The binder covers a mostly helical surface of a putative sterol carrier protein from Bacillales. Phenylalanine, methionine and isoleucine side chains lie there among glycines and polar residues, with a lysine and an arginine nearby.

Target: MTKDYSVKEIFDKIEQALNENPKPIEGINAIYQYDLSGDDGGTYQLHLSGGEAKVYDDSPNQADCTLQMSVNDFKEMLMGNLSGTAAFMSGKLKVKGNIGLAMKLENLLRQYDVNQYI

Starting binder: SEAEVDAEEARAIELGNSLVKQARGDGMAELYIRVVEELMGFAMRKYEETGSEAHLRAFRFLERKKKELERIKAAQQ

A model of the two together, with the target as the first chain:
């Protein structure tokens, strides 16, 4: 619900959280792209490899999976107010590429309780 | 709206077909079964709220996809 953090700051916090507790990502090697629309929108890539996470605020590599949604919906999902399945079924989330990787990421991020970082 | 309900059914069909297709190649059928179960719950709740048959059709379609995923999972063990 809160809009206190910029999207850039949110991705910095996600990167930090994943690297501080890399156990859930140790088996994942994938490039995710977020295309976020609306105010404070932009393109971000999350690179998962070798138990490490790195966020880019551009598109240095071709993504395995691209998630497209508004900034507001992205924040609602991180807050736990909007599930990924509800977002997809309602059309608020569009997925290009490997849908399985998208579902794996959303399941993984729910384990990190990112509310404490927003 | 009735257009939004129809679009939701179409998205369920797209997702269910995509997950079955991907499960054959990526070994993630167990994850996809859990996703489909969540979507089935969503569809049933929407049917209960709206009475729209499109949501019930989505539920039944997803139920068939869950069975396909279970067979794929069993074949890969």
């Amino acid at each position: 619900m809160t809009k206190d953090y910029s999207v850039k700051e949110i991705f910095d916090k996600i990167e930090q959280a994943l690297n501080e507790n890399p156990k859930p990502i140790e088996g994942i090697n994938a490039i995710y792209q977020y295309d976020l629309s609306g105010d404070d929108g932009g393109t971000y890539q999350l690179h998962l490899s070798g138990g490490e996470a790195k966020v880019y605020d551009d598109s240095p590599n071709q993504a395995d999976c691209t998630l497209q949604m508004s900034v507001n919906d992205f924040k609602e999902m991180l807050m736990g107010n909007l599930s990924g399945t509800a977002a997809f079924m309602s059309g608020k989330l569009k997925v290009k590429g490997n849908i399985g990787l998208a579902m794996k990421l959303e399941n993984l991020l729910r384990q990190y309780d990112v509310n404490q970082y927003i | 709206s009735e257009a939004e309900v129809d679009a939701e059914e179409a998205r369920a069909i797209e997702l269910g077909n995509s997950l079955v297709k991907q499960a054959r190649g990526d070994g993630m059928a167990e994850l996809y079964i859990r996703v489909v179960e969540e979507l089935m719950g969503f569809a049933m709740r929407k049917y209960e709220e709206t009475g729209s048959e499109a949501h019930l059709r989505a539920f039944r379609f997803l139920e068939r996809k869950k069975k396909e995923l279970e067979r794929i999972k069993a074949a890969q063990q």

The binder has 77 residues and meets this surface with two helices. All mutations are in the binder, and all residues numbered above 77 belong to the target. The structures and binding effects described here are computed, and none has been measured. Each variant is made from the running best, initially the starting binder, and compared with it.

Q: What does I13E/Q22N do in helix 1?

A: It is predicted to be neutral and is not kept. Position 13 has no steady target contact with either side chain. Gln22 rests on target Ile99 and hydrogen-bonds to the Gly100 backbone, whereas the shorter Asn22 bonds to Asn98, perhaps an even trade.

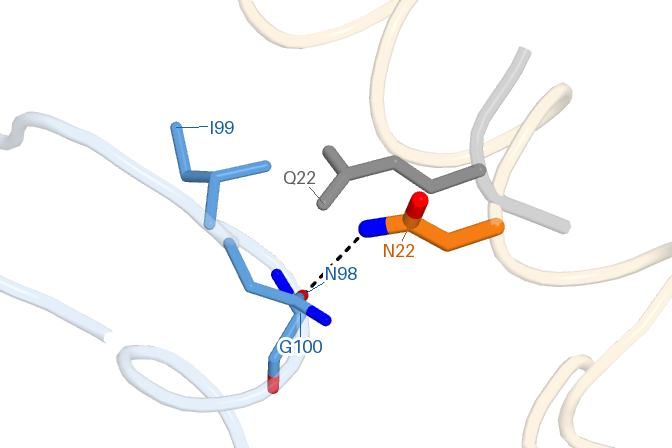
Q22N near Asn98, Ile99 and Gly100, with the old side chain gray, the new one orange and target residues blue. Dashes in these pictures mark polar contacts in a single prediction; the text goes by what most predictions agree on, which may be fewer bonds.

Q: How does E8H/R11F fare?

A: The calculation strongly disfavors it. In helix 1, Glu8 only grazes target Met89 and Ser90, but Arg11 lies against Phe88, Met89 and Gly91 and hydrogen-bonds to the backbone of Phe88 and Met89. A phenylalanine side chain cannot make those bonds, which may be why the variant has no reliable placement.

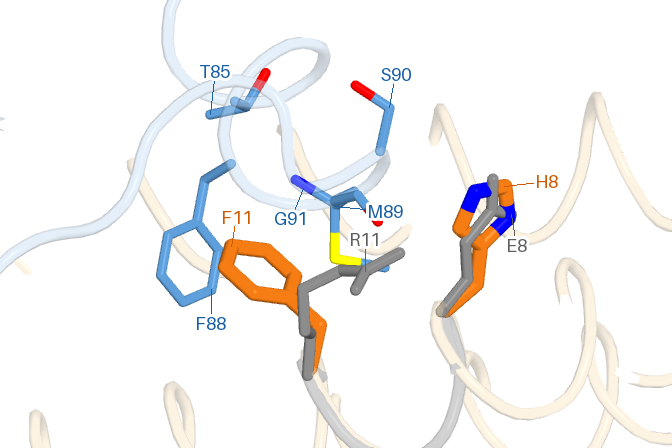
E8H/R11F laid onto the earlier pose, near target Phe88, Met89, Ser90 and Gly91.

Q: What about R11I/Q22F?

A: This pair is predicted to be highly deleterious. Both positions lose side chains that hydrogen-bond to the target backbone, and no convincing complex emerges. Added hydrophobic surface apparently does not make up for them.

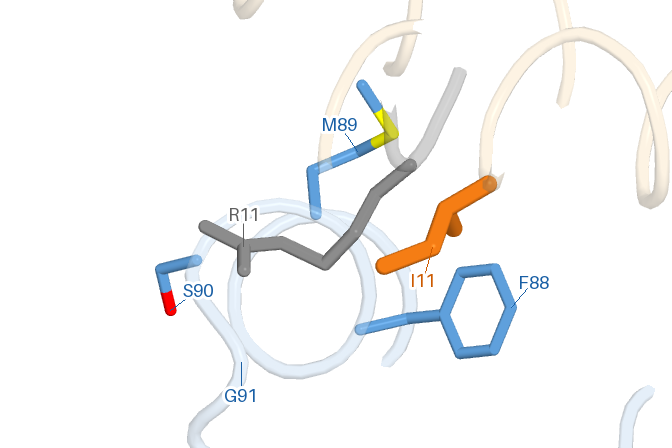
R11I beside target Phe88, Met89, Ser90 and Gly91.

Q: Does E38D, in helix 2, matter?

A: It is predicted to be harmless but no improvement, so Glu38 stays. Asp38 loses the hydrogen bond to target Thr85 while still touching that residue and forming the salt bridge with Arg110. That hydrogen bond therefore seems dispensable.

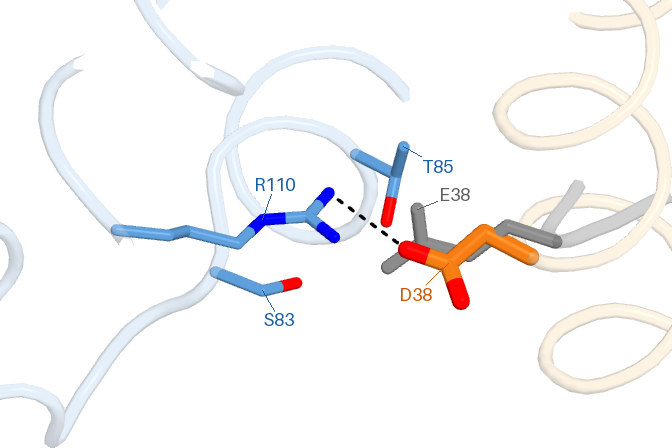
E38D with target Ser83, Thr85 and Arg110.

Q: What follows from L15K/L31R?

A: The predicted effect is very harmful. Leu15 in helix 1 sits against target Phe88 and Ile99, and Leu31 in helix 2 against Lys104, while the variant's position is uncertain. A charge among hydrophobic groups, repulsion from Lys104, or both could be responsible.

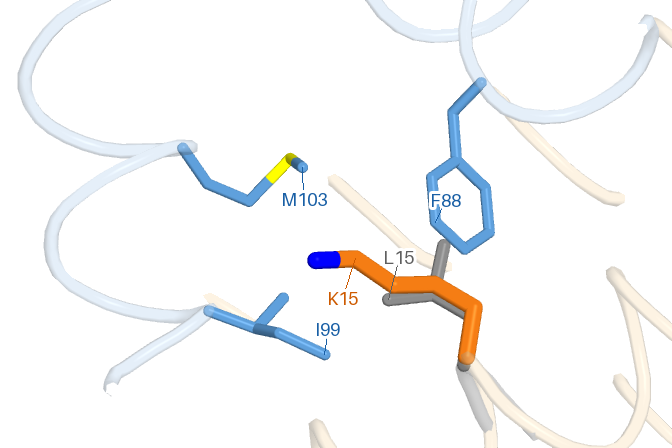
L15K laid onto the earlier pose, near target Phe88, Ile99 and Met103.

Q: How does R11L/E38Q compare?

A: It is heavily disfavored by the calculation, which cannot place it with confidence. Leucine cannot reproduce the bonds from Arg11 to the target backbone, and glutamine lacks the charge that pairs Glu38 with target Arg110. Either could contribute.

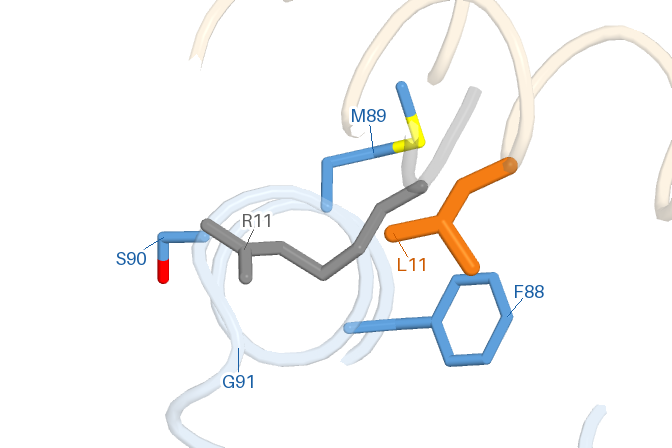
R11L beside target Phe88, Met89, Ser90 and Gly91.

Q: What does V5A do near the start of helix 1?

A: It is predicted to be beneficial and becomes the running best. Neither valine nor alanine steadily touches the target, so contacts at this position do not explain the gain. Alanine's greater preference for helices is one possibility.

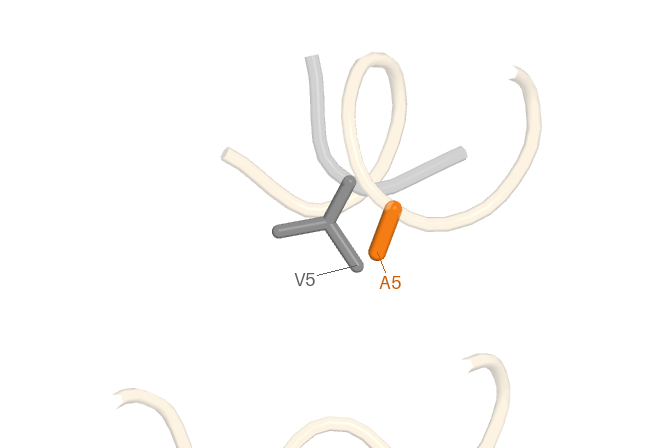
V5A, with no target residue close enough to draw.

Q: With Ala5 in place, how does R11W/E14R fare?

A: It is predicted to be severely deleterious. In the running best, Arg11 bonds to the backbone of target Met89 and Glu14 brushes Phe88, but the variant finds no dependable binding position. Bulky tryptophan may fit poorly where flexible arginine reaches in, though the charge reversal at 14 could also matter.

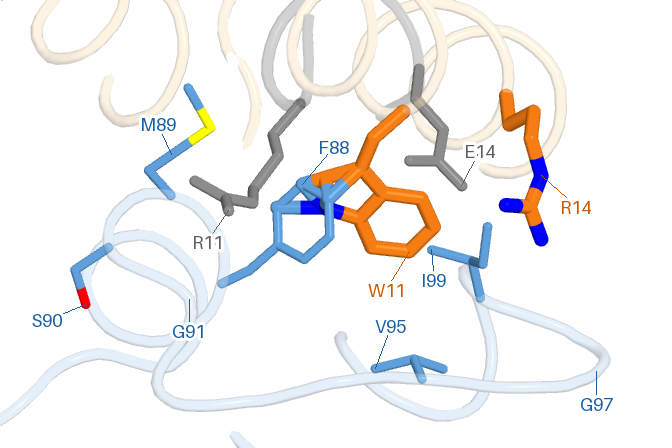
R11W/E14R near target Phe88, Met89, Gly91, Val95 and Ile99.

Q: What happens with A12D/E38D?

A: The calculation strongly disfavors the pair and leaves its placement unresolved. Ala12 in helix 1 had rested against target Met89. Since E38D alone was predicted to be neutral earlier, the likelier cause is Asp12, which would press a charge against that hydrophobic side chain.

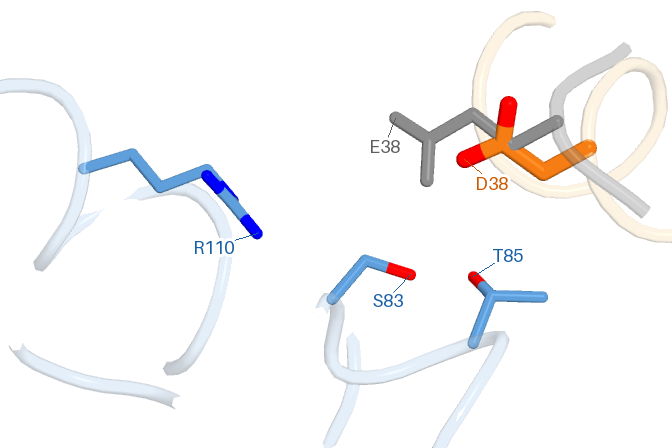
E38D, one mutation of the pair, near target Ser83, Thr85 and Arg110.

Q: And E38L alone?

A: This mutation is predicted to be harmful. Leu38 still touches target Thr85 but loses both the hydrogen bond to it and the salt bridge with Arg110. Because aspartate was tolerated, negative charge, or at least polarity, seems more useful here than length.

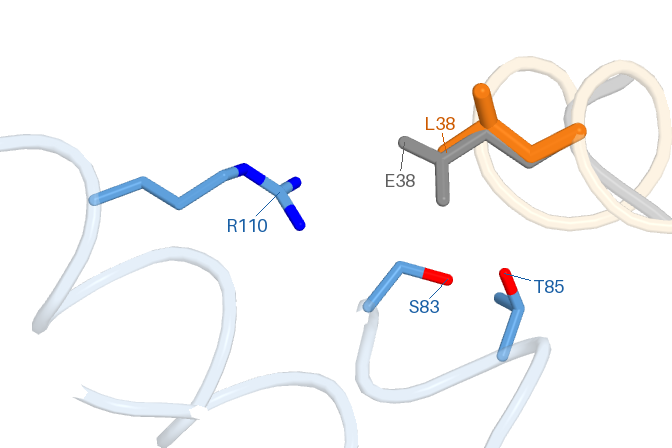
E38L with target Ser83, Thr85 and Arg110.

Q: What is the effect of E14D/L15N?

A: A large deleterious effect is predicted. Asp14 loses the light touch on target Phe88, and Asn15 keeps Ile99 but leaves Phe88. The binder shifts, and Arg11 lets go of Phe88 and Met89. New contacts, including Gln22 on target Gly100 and a salt bridge from Asp26 to target Lys104, apparently cannot offset the loss around Phe88.

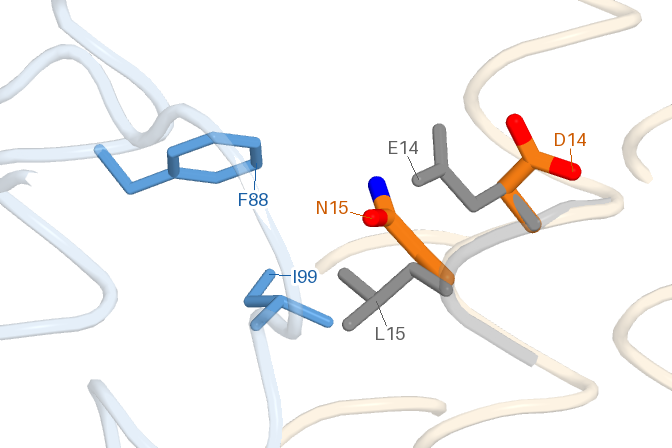
E14D/L15N near target Phe88 and Ile99, with the old binder laid onto the new pose.

Q: How does L19H, in helix 1, turn out?

A: It is strongly disfavored by the calculation. Leu19 hardly reaches target Met103, whereas His19 packs against it, and Glu14 gains contact with target Ile99. These contacts do not explain the result, although partly burying a polar ring could be costly.

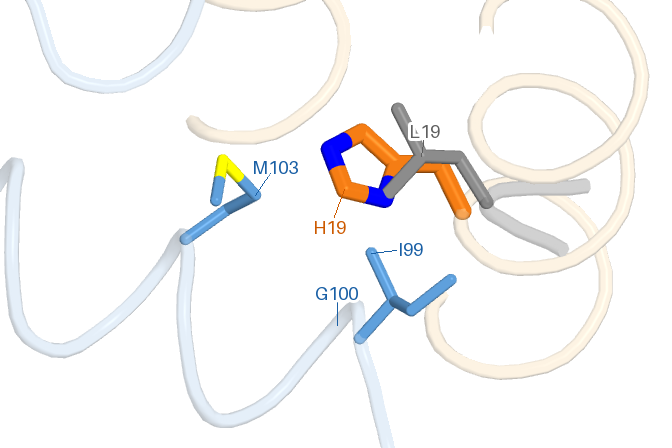
L19H near target Ile99, Gly100 and Met103.

Q: What about Q22Y/L39Q?

A: The pair is predicted to be neutral and is not carried forward. Gln22, which hydrogen-bonds to target Asn98 in the running best, gives way to a ring lying on Asn98 and Ile99. In helix 2, Gln39 touches target Thr85 and Met89 as leucine did, suggesting that a large hydrophobic residue is optional there.

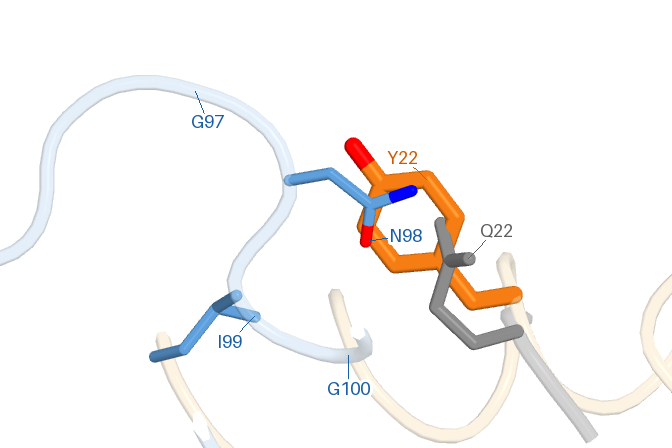
Q22Y beside target Gly97, Asn98, Ile99 and Gly100.

Q: What does A12Y/Y32L do?

A: It is predicted to be very harmful, with no trustworthy arrangement on the target. Tyrosine may be too large for the space between position 12 and target Met89. In helix 2, leucine may also cover target Gly100 less well than the flat ring of Tyr32.

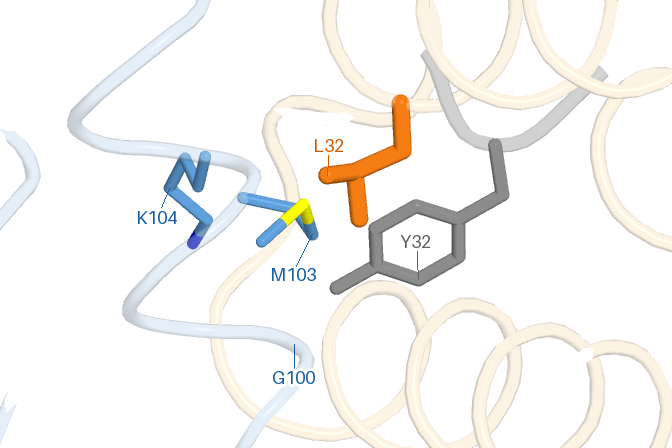
Y32L near target Gly100, Met103 and Lys104.

Q: How does E8V/Q22S fare?

A: The calculation favors it, and both mutations join V5A in the running best. Val8 sits against target Met89, which Glu8 only skimmed. Ser22 gives up the hydrogen bond to target Asn98 and just brushes Asn98 and Gly100, while Ser18 gains contact with target Ile99. A nonpolar neighbor plausibly suits Met89, but neither mutation is tested alone.

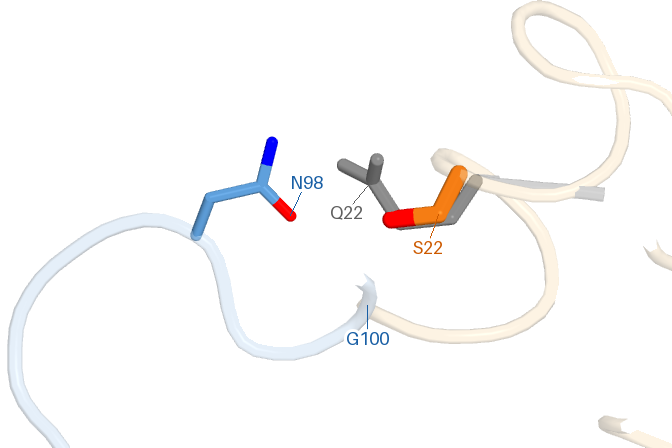
Q22S with target Asn98 and Gly100.

Q: What comes of R11I/Y32D?

A: The variant is predicted to be highly deleterious and cannot be placed reliably. Isoleucine cannot supply Arg11's bond to the backbone of target Met89. Aspartate replaces a ring lying on target Gly100 and Met103 with a charge, probably a poor match for that nonpolar patch.

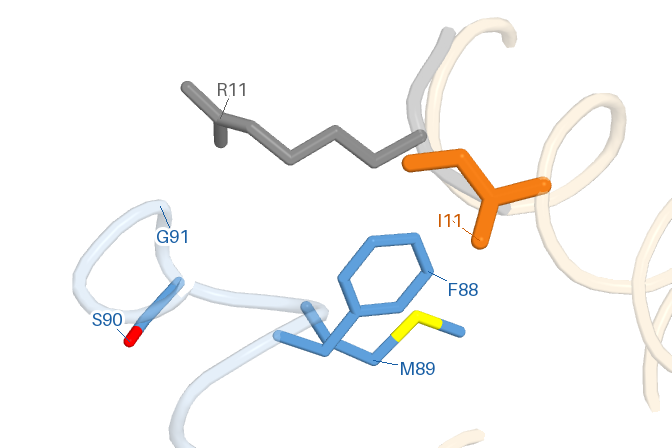
R11I near target Phe88, Met89, Ser90 and Gly91.

Q: And L19F/L31A?

A: This pair is heavily disfavored by the calculation. Phe19 packs against target Ile99 and Met103, which leucine only grazed, but Ala31 loses the contacts of Leu31 with Met103, Lys104 and Asn107. Although Phe42 gains target Thr85, Arg11 loses its Met89 backbone bond and Gly91 contact, and Ser18 leaves Ile99. Crowding at 19, a gap at 31, or both may be responsible.

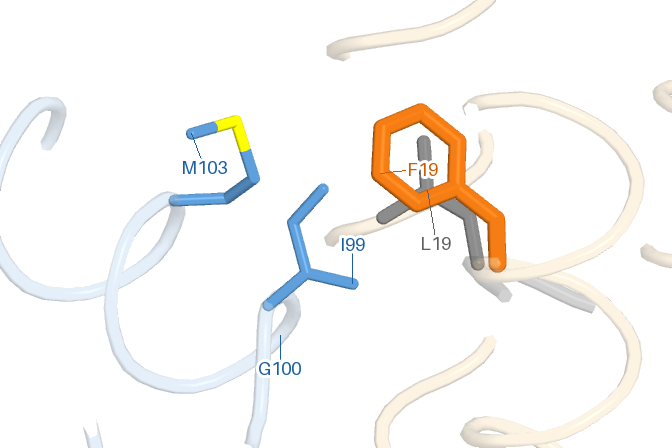
L19F beside target Ile99, Gly100 and Met103.

Q: What does R34L/V35S do in helix 2?

A: It is predicted to be deleterious. Position 34 loses its faint contact with target Asn107. Val35 had packed against target Met103, whereas Ser35 only skims it and Thr85, so reduced hydrophobic packing is a plausible cause.

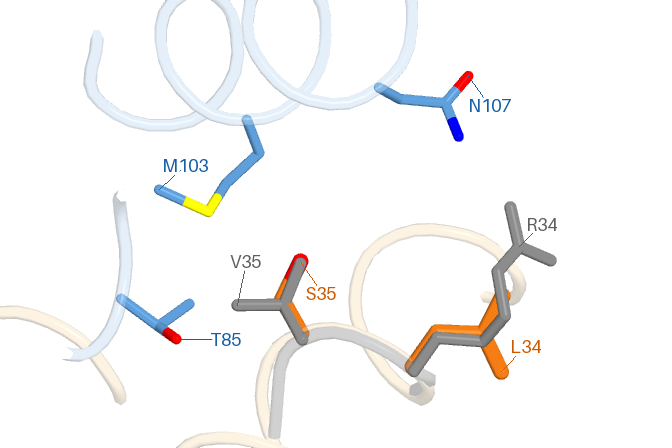
R34L/V35S near target Thr85, Met103 and Asn107.

Q: How does D6R/L39A compare?

A: It is predicted to be highly beneficial and becomes the running best. Position 6 has no steady target contact before or after, and Ala39 keeps target Met89 while releasing Thr85. Arg11 gains a hydrogen bond to the Phe88 backbone, Glu14 settles against Phe88, and Ser22 bonds to Asn98. Meanwhile Leu15 leaves Ile99, Tyr32 leaves Met103, and Glu38 loses its salt bridge with Arg110. The smaller residue at 39 may let the helices reseat, but Arg6 could also contribute through charge effects.

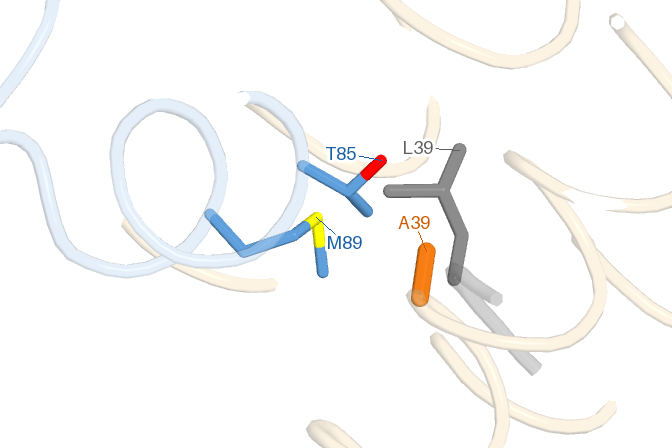
L39A with target Thr85 and Met89.

The best design overall carries V5A/D6R/E8V/Q22S/L39A. The calculation favors it greatly over the start and models its interface with confidence.

Final binder: SEAEARAVEARAIELGNSLVKSARGDGMAELYIRVVEEAMGFAMRKYEETGSEAHLRAFRFLERKKKELERIKAAQQ

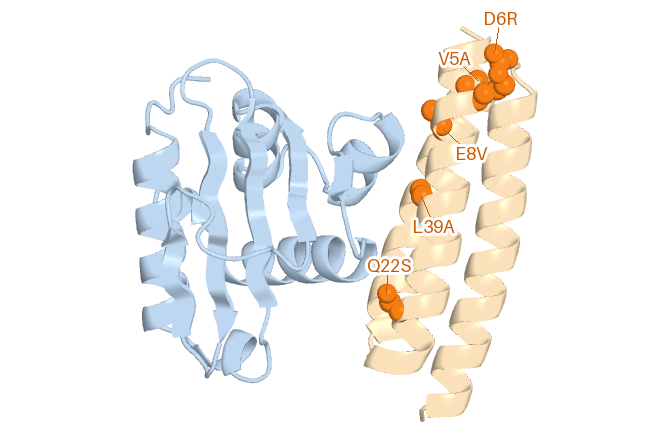
The whole final complex, with the target pale blue, the binder pale orange and side chains that differ from the start as orange spheres.

The predictions favor a binder that closely covers target Phe88 and Met89. In helix 1, that means arginine at 11 to hydrogen-bond with the target backbone, a small alanine at 12 against Met89, and hydrophobic leucine at 15 against Phe88. Every variant replacing one of these is strongly disfavored, although each also carries a second mutation. Leucine is preferred at 19, beside target Ile99, where variants with rings fare much worse despite making closer contact.

In helix 2, the predictions favor hydrophobic or aromatic side chains at 31, 32 and 35, over target Gly100, Met103, Lys104 and Asn107, again on the evidence of paired mutations. They favor an acidic residue at 38 near target Thr85, though the final Glu38 hydrogen-bonds to Ser83 and no longer pairs with Arg110. Binder Phe42 on target Met89 and the salt bridge from Asp26 to target Lys104 are part of the modelled interface but are untested.

Positions 22 and 39 accept varied side chains, and the favored combination has small ones at both, together with Ala5, Arg6 and Val8. The predictions argue against hydrophobic replacements for Arg11 or Glu38, bulk or charge at 12, and polar or charged side chains at 15, 19 and 35.